# Changing a nanobody against a ParB domain protein nuclease

The target is a bacterial ParB domain protein nuclease.

Target sequence: MNIFIKDILSIQPSQLYINKEKLGRVNKYLDSVNIEDINPLPIKKIGNNIFFTDGHTRAYALYKRGIRKIKVYWDKDDLDWDFYLNCVCLCKEEKIYSIKDLEDKIVDPEDYFELWIKRCEKMYDDLKASSN

Starting nanobody binder, numbered sequentially: QVQLVEYGGGSVQAGGYLRLSCVASGSILIDNIAGWYRQAPGKERELVASIGVVGRTNYADSVKGRFTISRDNAKNTVYLQMNSLKPEDTAVYYCAAIDTDLNGLAYWGQGTQVTVSS

The predicted pose of the binder on its target:
């Protein structure tokens, strides 16, 4: 795993909302550790998009603590990249271009389920139906 | 405090079936990878099946085609359908939720016994 440093604001989100309950748990975790010991965040590059593949809640929490340079690595997992690119497009349509833009997207767990999870489930199902 | 509770364990004859369920408190299942692990006597705990936040599944080779993991986010529940059970499937089965934002911290249930007799 090759770890390198990137500006947290130079990375495109692929998640449109943040679960407020999970953010609370992440903040408690971050209060208990040294920032230098935090694991790197996974990113992917496809075309001109460099985006987070996971860890949006931790990235947002780090940003709010004034952290701008983060450790990252290229995600080598075999993920559904068409699904991820659709998520990136949804973020861009709502003017979410970096983690700082998620400040107005922190929602309680019920809204996170309704506004994001159900939406992702439908988008995933639609992509699988069109390829069958 | 996060809690995961397993249901549906028991004893069956080889070739039979069981359905396990795991019910969680709070939002722990809707926002994390969920999985079923098992530990047979004298063996280390092993992954049986996992399911991502959005439906992606993985299975241990020993259960592929026989077991199916699924989730119902509205009910905060994860299921394991176990078909064509074999004596080698005998183990304590644990539900887990894996939080990648917390460096892969796992939340565990207490486990439920599955016994498959020949």
């Amino acid at each position: 795993m090759n770890i390198f440093i990137k500006d947290i604001l130079s990375i495109q989100p692929s998640q449109l909302y943040i679960n407020k309950e999970k953010l609370g748990r992440v903040n408690k975790y971050l209060d208990s550790v040294n920032i230098e010991d935090i694991n790197p965040l996974p990113i992917k590059k496809i075309g001109n998009n460099i985006f987070f593949t996971d860890g949006h809640t931790r990235a947002y929490a780090l940003y709010k603590r004034g952290i701008r340079k983060i450790k990252v690595y290229w995600d080598k997992d075999d993920l559904d990249w068409d699904f991820y690119l659709n998520c990136v497009c949804l973020c861009k349509e709502e003017k979410i271009y970096s983690i700082k833009d998620l400040e107005d997207k922190i929602v309680d767990p019920e809204d996170y389920f309704e506004l994001w999870i159900k939406r992702c489930e439908k988008m995933y199902d639609d992509l699988k139906a069109s390829s069958n | 405090q996060v809690q995961l509770v397993e249901y549906g364990g028991g004893s069956v004859q080889a070739g039979g079936y069981l359905r396990l369920s795991c019910v969680a408190s709070g939002s722990i299942l809707i926002d994390n990878i969920a999985g079923w692990y098992r530990q047979a006597p004298g063996k280390e705990r092993e992954l049986v099946a996992s399911i991502g936040v959005v439906g992606r599944t993985n299975y241990a080779d020993s259960v592929k085609g026989r077991f199916t993991i699924s989730r119902d986010n509205a009910k905060n529940t994860v299921y394991l359908q176990m078909n064509s059970l074999k004596p080698e499937d005998t183990a304590v089965y644990y539900c887990a939720a894996i939080d990648t934002d917390l460096n892969g911290l796992a939340y565990w249930g207490q486990g439920t016994q599955v016994t498959v007799s020949s």

Every structure and effect described here comes from computational prediction rather than measurement.

## Step 1

Problem: The starting design is the first template. Its CDR3 residue Asp101 forms a salt bridge with target Lys22 and hydrogen-bonds to the Arg58 backbone, but lies near the like-charged Asp54. With glutamine in place of Asp101, does binding drop?

Solution: Yes, predicted binding drops. The variant cannot be placed confidently on the target, so its contacts are unknown. Losing the attraction to Lys22 may outweigh any relief from repulsion.

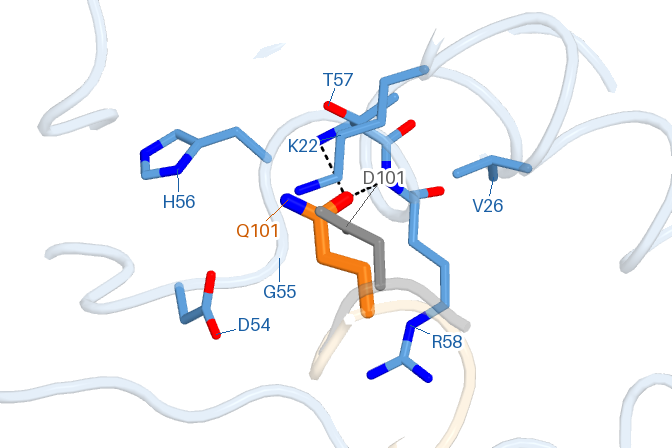
Glutamine (orange) in place of Asp101 (gray), with target Lys22, Asp54 and Arg58 in blue. In every panel, a dashed line is a polar contact in that particular model; the text goes by what most predictions agree on, which may be fewer bonds.

## Step 2

Problem: In CDR2, Val54 rests against target Phe83, Cys120 and Tyr124. Does arginine in place of Val54 make a stronger or weaker binder?

Solution: Neither: it is predicted to be about on par, so valine stays. Arginine hydrogen-bonds to target Ser14 and lies against Phe83 and Tyr84, perhaps compensating for the packing it gives up.

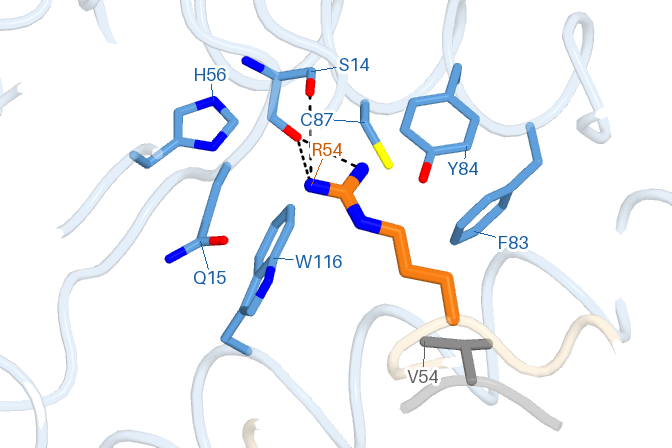
Arginine in place of Val54, with target Ser14, Phe83 and Tyr84.

## Step 3

Problem: Binder Ile30 only grazes target Pro109, Phe113 and Ile117, while binder Asn103 hydrogen-bonds to target Tyr29, Asn39 and Arg58. How do threonine in place of Ile30 and valine in place of Asn103 affect the bound state?

Solution: The modelled bound state is destabilised, with no reliable arrangement. Valine cannot make the amide's hydrogen bonds, although either change could be responsible.

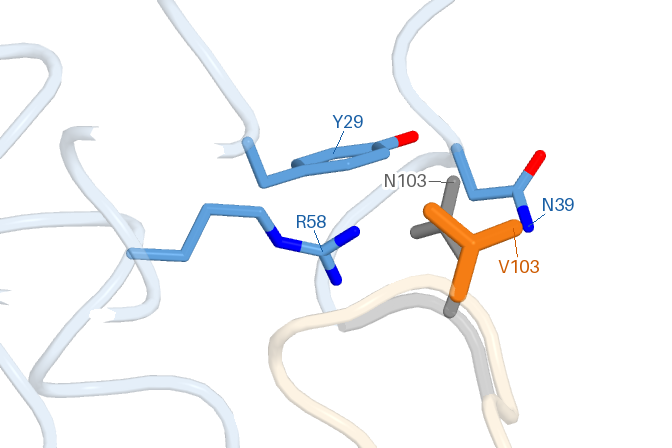
Valine in place of Asn103, with target Tyr29, Asn39 and Arg58.

## Step 4

Problem: Binder Thr57 has no lasting target contact, and binder Leu102 leans on target Val26 and Tyr29. Could alanine in place of Thr57 and isoleucine in place of Leu102 boost affinity?

Solution: Yes, predicted binding rises, and both changes enter the template. Ala57 makes no lasting contact either, while Ile102 keeps leucine's partners and adds target Arg25. Branching closer to the backbone may suit this helix face.

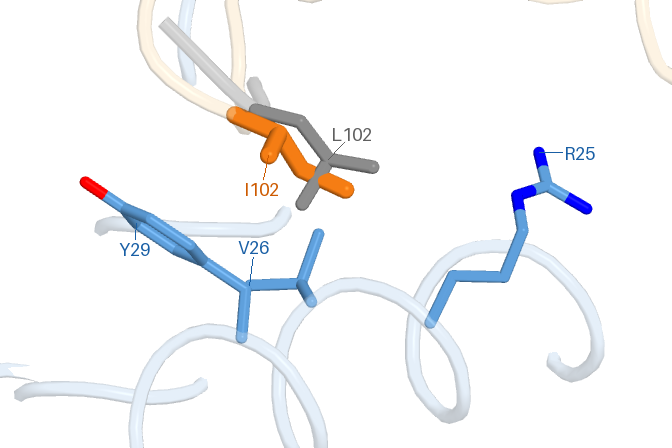
Isoleucine in place of Leu102, with target Arg25, Val26 and Tyr29.

## Step 5

Problem: Binder Ile102 now lies against target Arg25, Val26 and Tyr29. What is the verdict on leucine in place of Ile102, with binder Ala57 retained?

Solution: Unfavourable, with far weaker predicted binding. Leucine loses Arg25, and other contacts shift, with binder Ala74 leaving target Phe113. This reversal isolates position 102 and points to isoleucine as the source of the previous gain. Since the two side chains are isomers, shape probably matters.

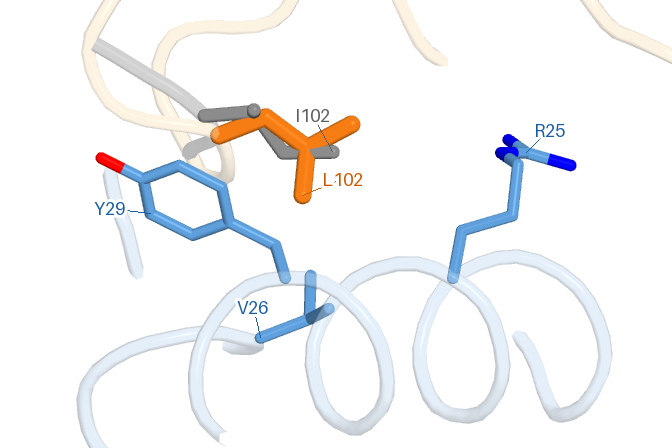
Leucine in place of Ile102, with target Arg25, Val26 and Tyr29.

## Step 6

Problem: In the template's CDR1, Ile30 touches target Tyr112, while Ala34 has no consistent partner. Do leucine in place of Ile30 and glycine in place of Ala34 damage the interface?

Solution: No, binding is expected to benefit, and both are carried forward. Leu30 spans target Pro109, Tyr112, Phe113 and Ile117, and the backbone of binder Asp101 gains a hydrogen bond to target Arg58. Leucine plausibly covers this hydrophobic patch better, though Gly34, still without a partner, could help indirectly.

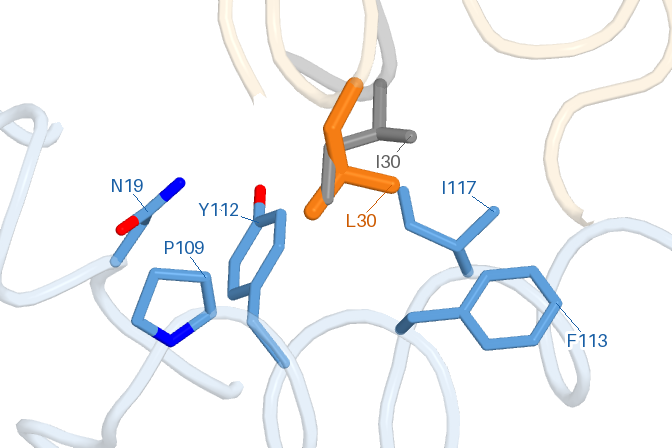
Leucine in place of Ile30, with target Pro109, Tyr112, Phe113 and Ile117.

## Step 7

Problem: Binder Asp101 engages target Lys22, Gly55, Thr57 and Arg58, and binder Ile102 covers target Arg25, Val26 and Tyr29. Judge serine in place of Asp101 with leucine in place of Ile102: does binding drop?

Solution: Yes, it drops sharply in the prediction. Ser101 merely brushes the target, and Leu102 again misses Arg25. Leucine alone is already costly in step 5, so serine's share is uncertain despite the lost salt bridge.

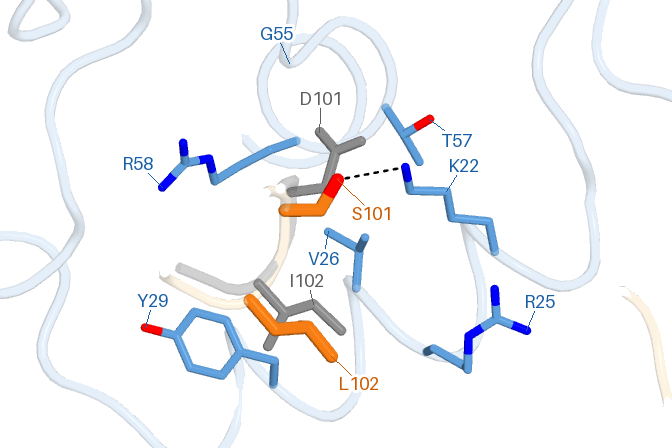
Serine in place of Asp101 and leucine in place of Ile102, with target Lys22, Arg25 and Arg58.

## Step 8

Problem: Binder Thr100 hydrogen-bonds to target Asp54, and binder Asp101 pairs with target Lys22. With arginine in place of Thr100 and proline in place of Asp101, is the binder stronger or weaker than the template?

Solution: Weaker, as computed. Arg100 forms salt bridges with target Asp54, Asp75 and Asp77, but Pro101 only rests against Asp54. Target Lys22 loses its salt bridges to binder positions 31 and 101 and its hydrogen bond to binder Asn32. The new charge pairs apparently cannot replace that network.

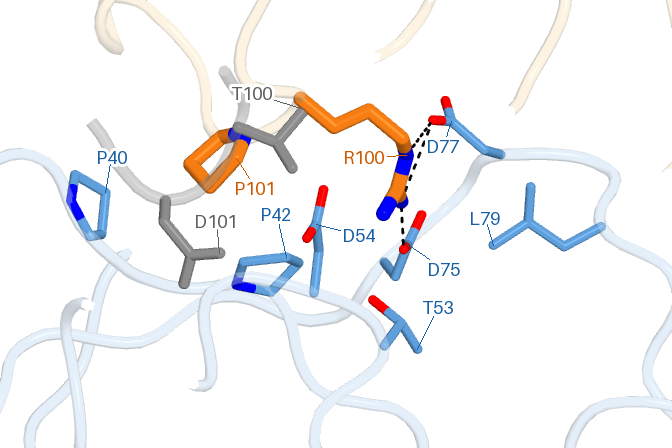
Arginine in place of Thr100 and proline in place of Asp101, with target Asp54, Asp75 and Asp77 and the old binder overlaid on the new pose.

## Step 9

Problem: In the template, Asn103 hydrogen-bonds to target Tyr29 and Asn39. How would you characterise the impact of leucine in place of Asn103?

Solution: The predicted bound state is greatly destabilised. Leucine still touches Asn39 but loses the hydrogen bonds, while target Lys22 loses its salt bridge to binder Asp31 and its hydrogen bond to binder Asn32. The polar amide may help seat the binder in a way that similar bulk cannot.

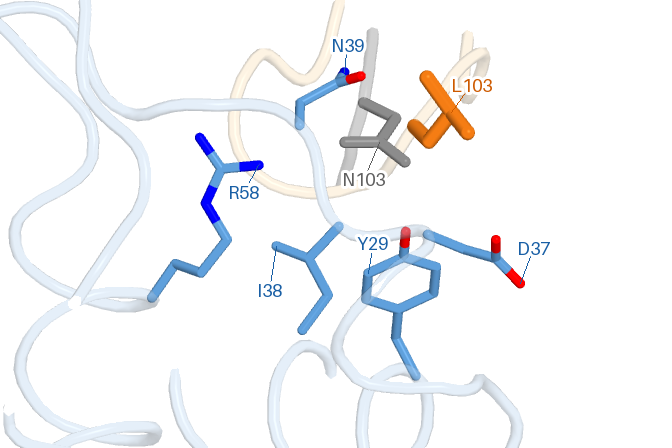
Leucine in place of Asn103, with target Tyr29 and Asn39.

## Step 10

Problem: Binder Ser27 hydrogen-bonds to target Glu21, and binder Arg56 holds target Asp78 through a salt bridge and a hydrogen bond to its backbone. Could proline in place of both Ser27 and Arg56 boost affinity?

Solution: No, binding is expected to fall. Pro27 sits against target Glu21 and Pro109, while Pro56 finds no steady partner. Proline cannot donate hydrogen bonds and restricts the backbone, which could hurt at either site.

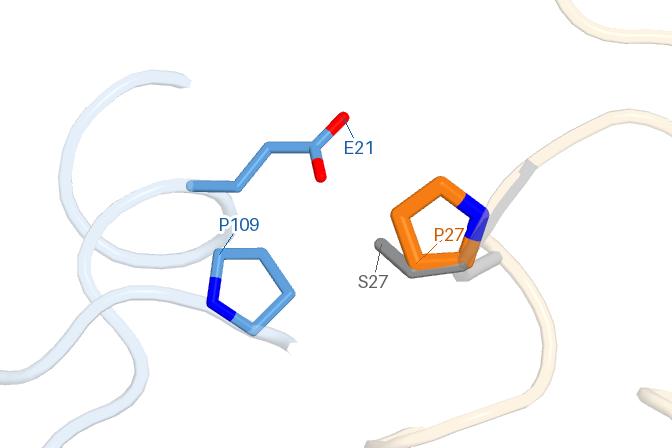
Proline in place of Ser27, with target Glu21 and Pro109.

## Step 11

Problem: Binder Ser27 and Asn32 hydrogen-bond to target Glu21 and Lys22, respectively. What is the verdict on glycine in place of Ser27 with lysine in place of Asn32?

Solution: Unfavourable, with much weaker predicted binding and no trustworthy model of the complex. Lys32 might repel Lys22, and glycine lacks serine's hydroxyl, but their effects cannot be separated.

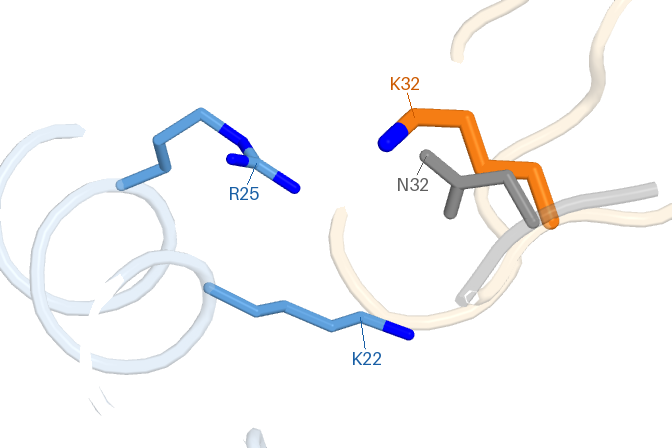
Lysine in place of Asn32, with target Lys22 and Arg25.

## Step 12

Problem: Gly52 in CDR2 makes no persistent contact with the target. Does proline in place of Gly52 damage the interface?

Solution: No, predicted binding improves, and Pro52 joins the template. It has no persistent contact either, so its contacts do not explain the gain. Proline may stiffen the loop in a shape suited to binding.

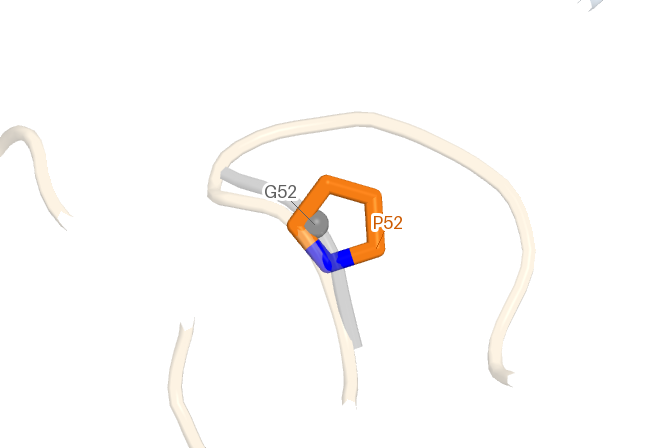
Proline in place of Gly52, with no target residue near enough to draw.

## Step 13

Problem: Binder Arg56 now forms salt bridges with target Asp78 and Asp80. Binder Asp101 pairs with target Lys22 and hydrogen-bonds to the target backbone at Thr57 and Arg58. With histidine in place of Arg56 and arginine in place of Asp101, does binding drop?

Solution: Yes, computed binding drops steeply. His56 offers only a hydrogen bond to Asp80. Arg101 turns to target Asp54 and Pro42, and binder Thr100 loses its bond to Asp54. The new salt bridge with Asp54 seems a poor trade for the losses at both positions.

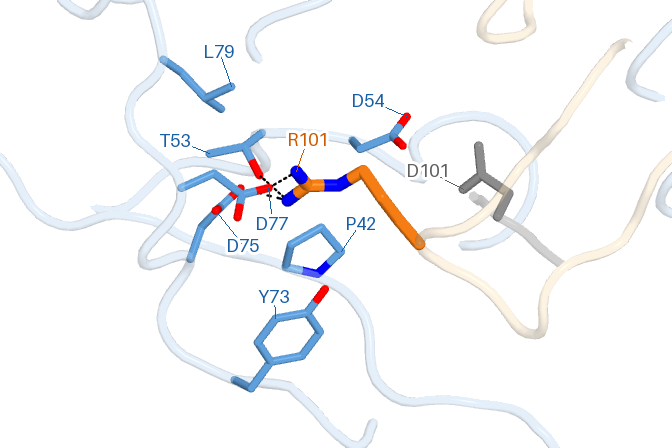
Arginine in place of Asp101, with target Pro42 and Asp54 and the old binder overlaid on the new pose.

## Step 14

Problem: Binder Arg56 pairs with target Asp78 and Asp80, while binder Tyr107 just skims target Arg25. Do serine in place of Arg56 and isoleucine in place of Tyr107 give a stronger or weaker binder?

Solution: Weaker, by prediction. Ser56 hydrogen-bonds to target Tyr124 instead of the acidic loop, and Ile107 has no stable contact. Lost charge pairing is a plausible cause, though the change at 107 may contribute.

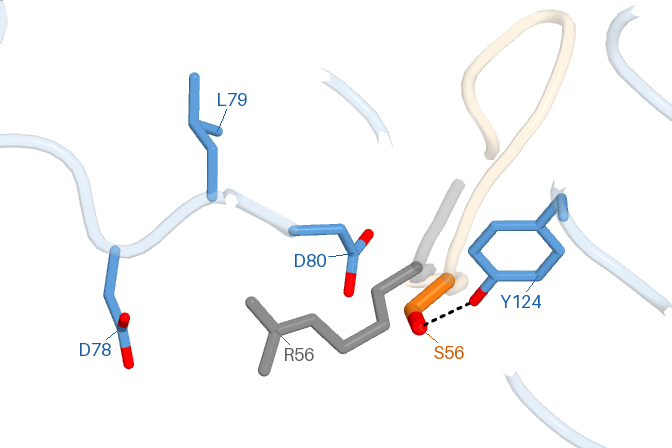
Serine in place of Arg56, with target Asp78, Asp80 and Tyr124.

## Step 15

Problem: Binder Asp31 hydrogen-bonds to target Asn19 and, through its own backbone, to Lys22. Binder Asn103 bonds to target Tyr29 and Asn39. How do lysine in place of Asp31 and glycine in place of Asn103 affect the bound state?

Solution: It is predicted to be strongly destabilised, and no dependable placement emerges. A positive charge beside Lys22 and the missing amide at 103 are both possible causes.

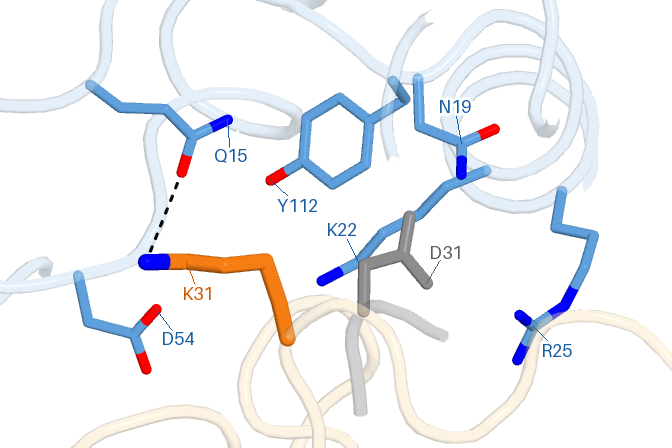
Lysine in place of Asp31, with target Asn19, Lys22 and Tyr112.

## What this target wants from a binder

The best design is the template from step 12, predicted to bind far better than the start. It carries Leu30, Gly34, Pro52, Ala57 and Ile102.

Final sequence: QVQLVEYGGGSVQAGGYLRLSCVASGSILLDNIGGWYRQAPGKERELVASIPVVGRANYADSVKGRFTISRDNAKNTVYLQMNSLKPEDTAVYYCAAIDTDINGLAYWGQGTQVTVSS

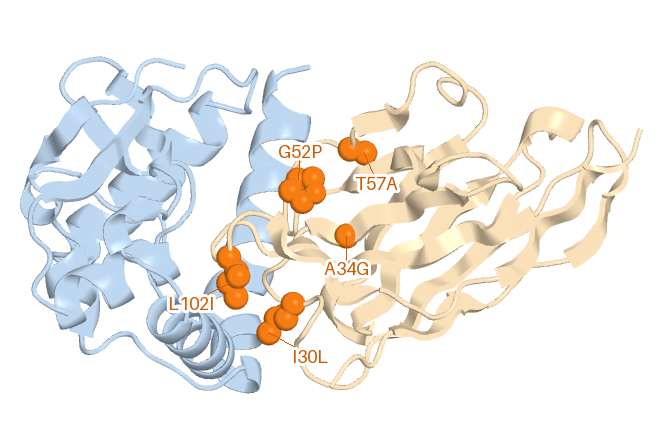
The final complex, with the target pale blue, the binder pale orange and side chains that differ from the start as orange spheres.

The predictions favour acidic and polar binder residues around target Lys22: Asp31, Asn32, Asp99 and Asp101. In CDR3, single changes support aspartate over glutamine at 101, isoleucine over leucine at 102, and hydrogen-bonding asparagine over leucine at 103.

Paired changes suggest, less firmly, leucine at binder position 30 for the hydrophobic patch around target Phe113, serine at 27 for target Glu21, and arginine at 56 for the target's acidic loop. Binder position 54 accepts valine or arginine, and proline is favoured at 52 even without direct contact.

The predictions disfavour designs that put positive charge at binder positions 31, 32 or 101, remove the amide at 103, or give up the salt bridges at 56. New salt bridges elsewhere do not rescue the variants that disrupt the network around target Lys22.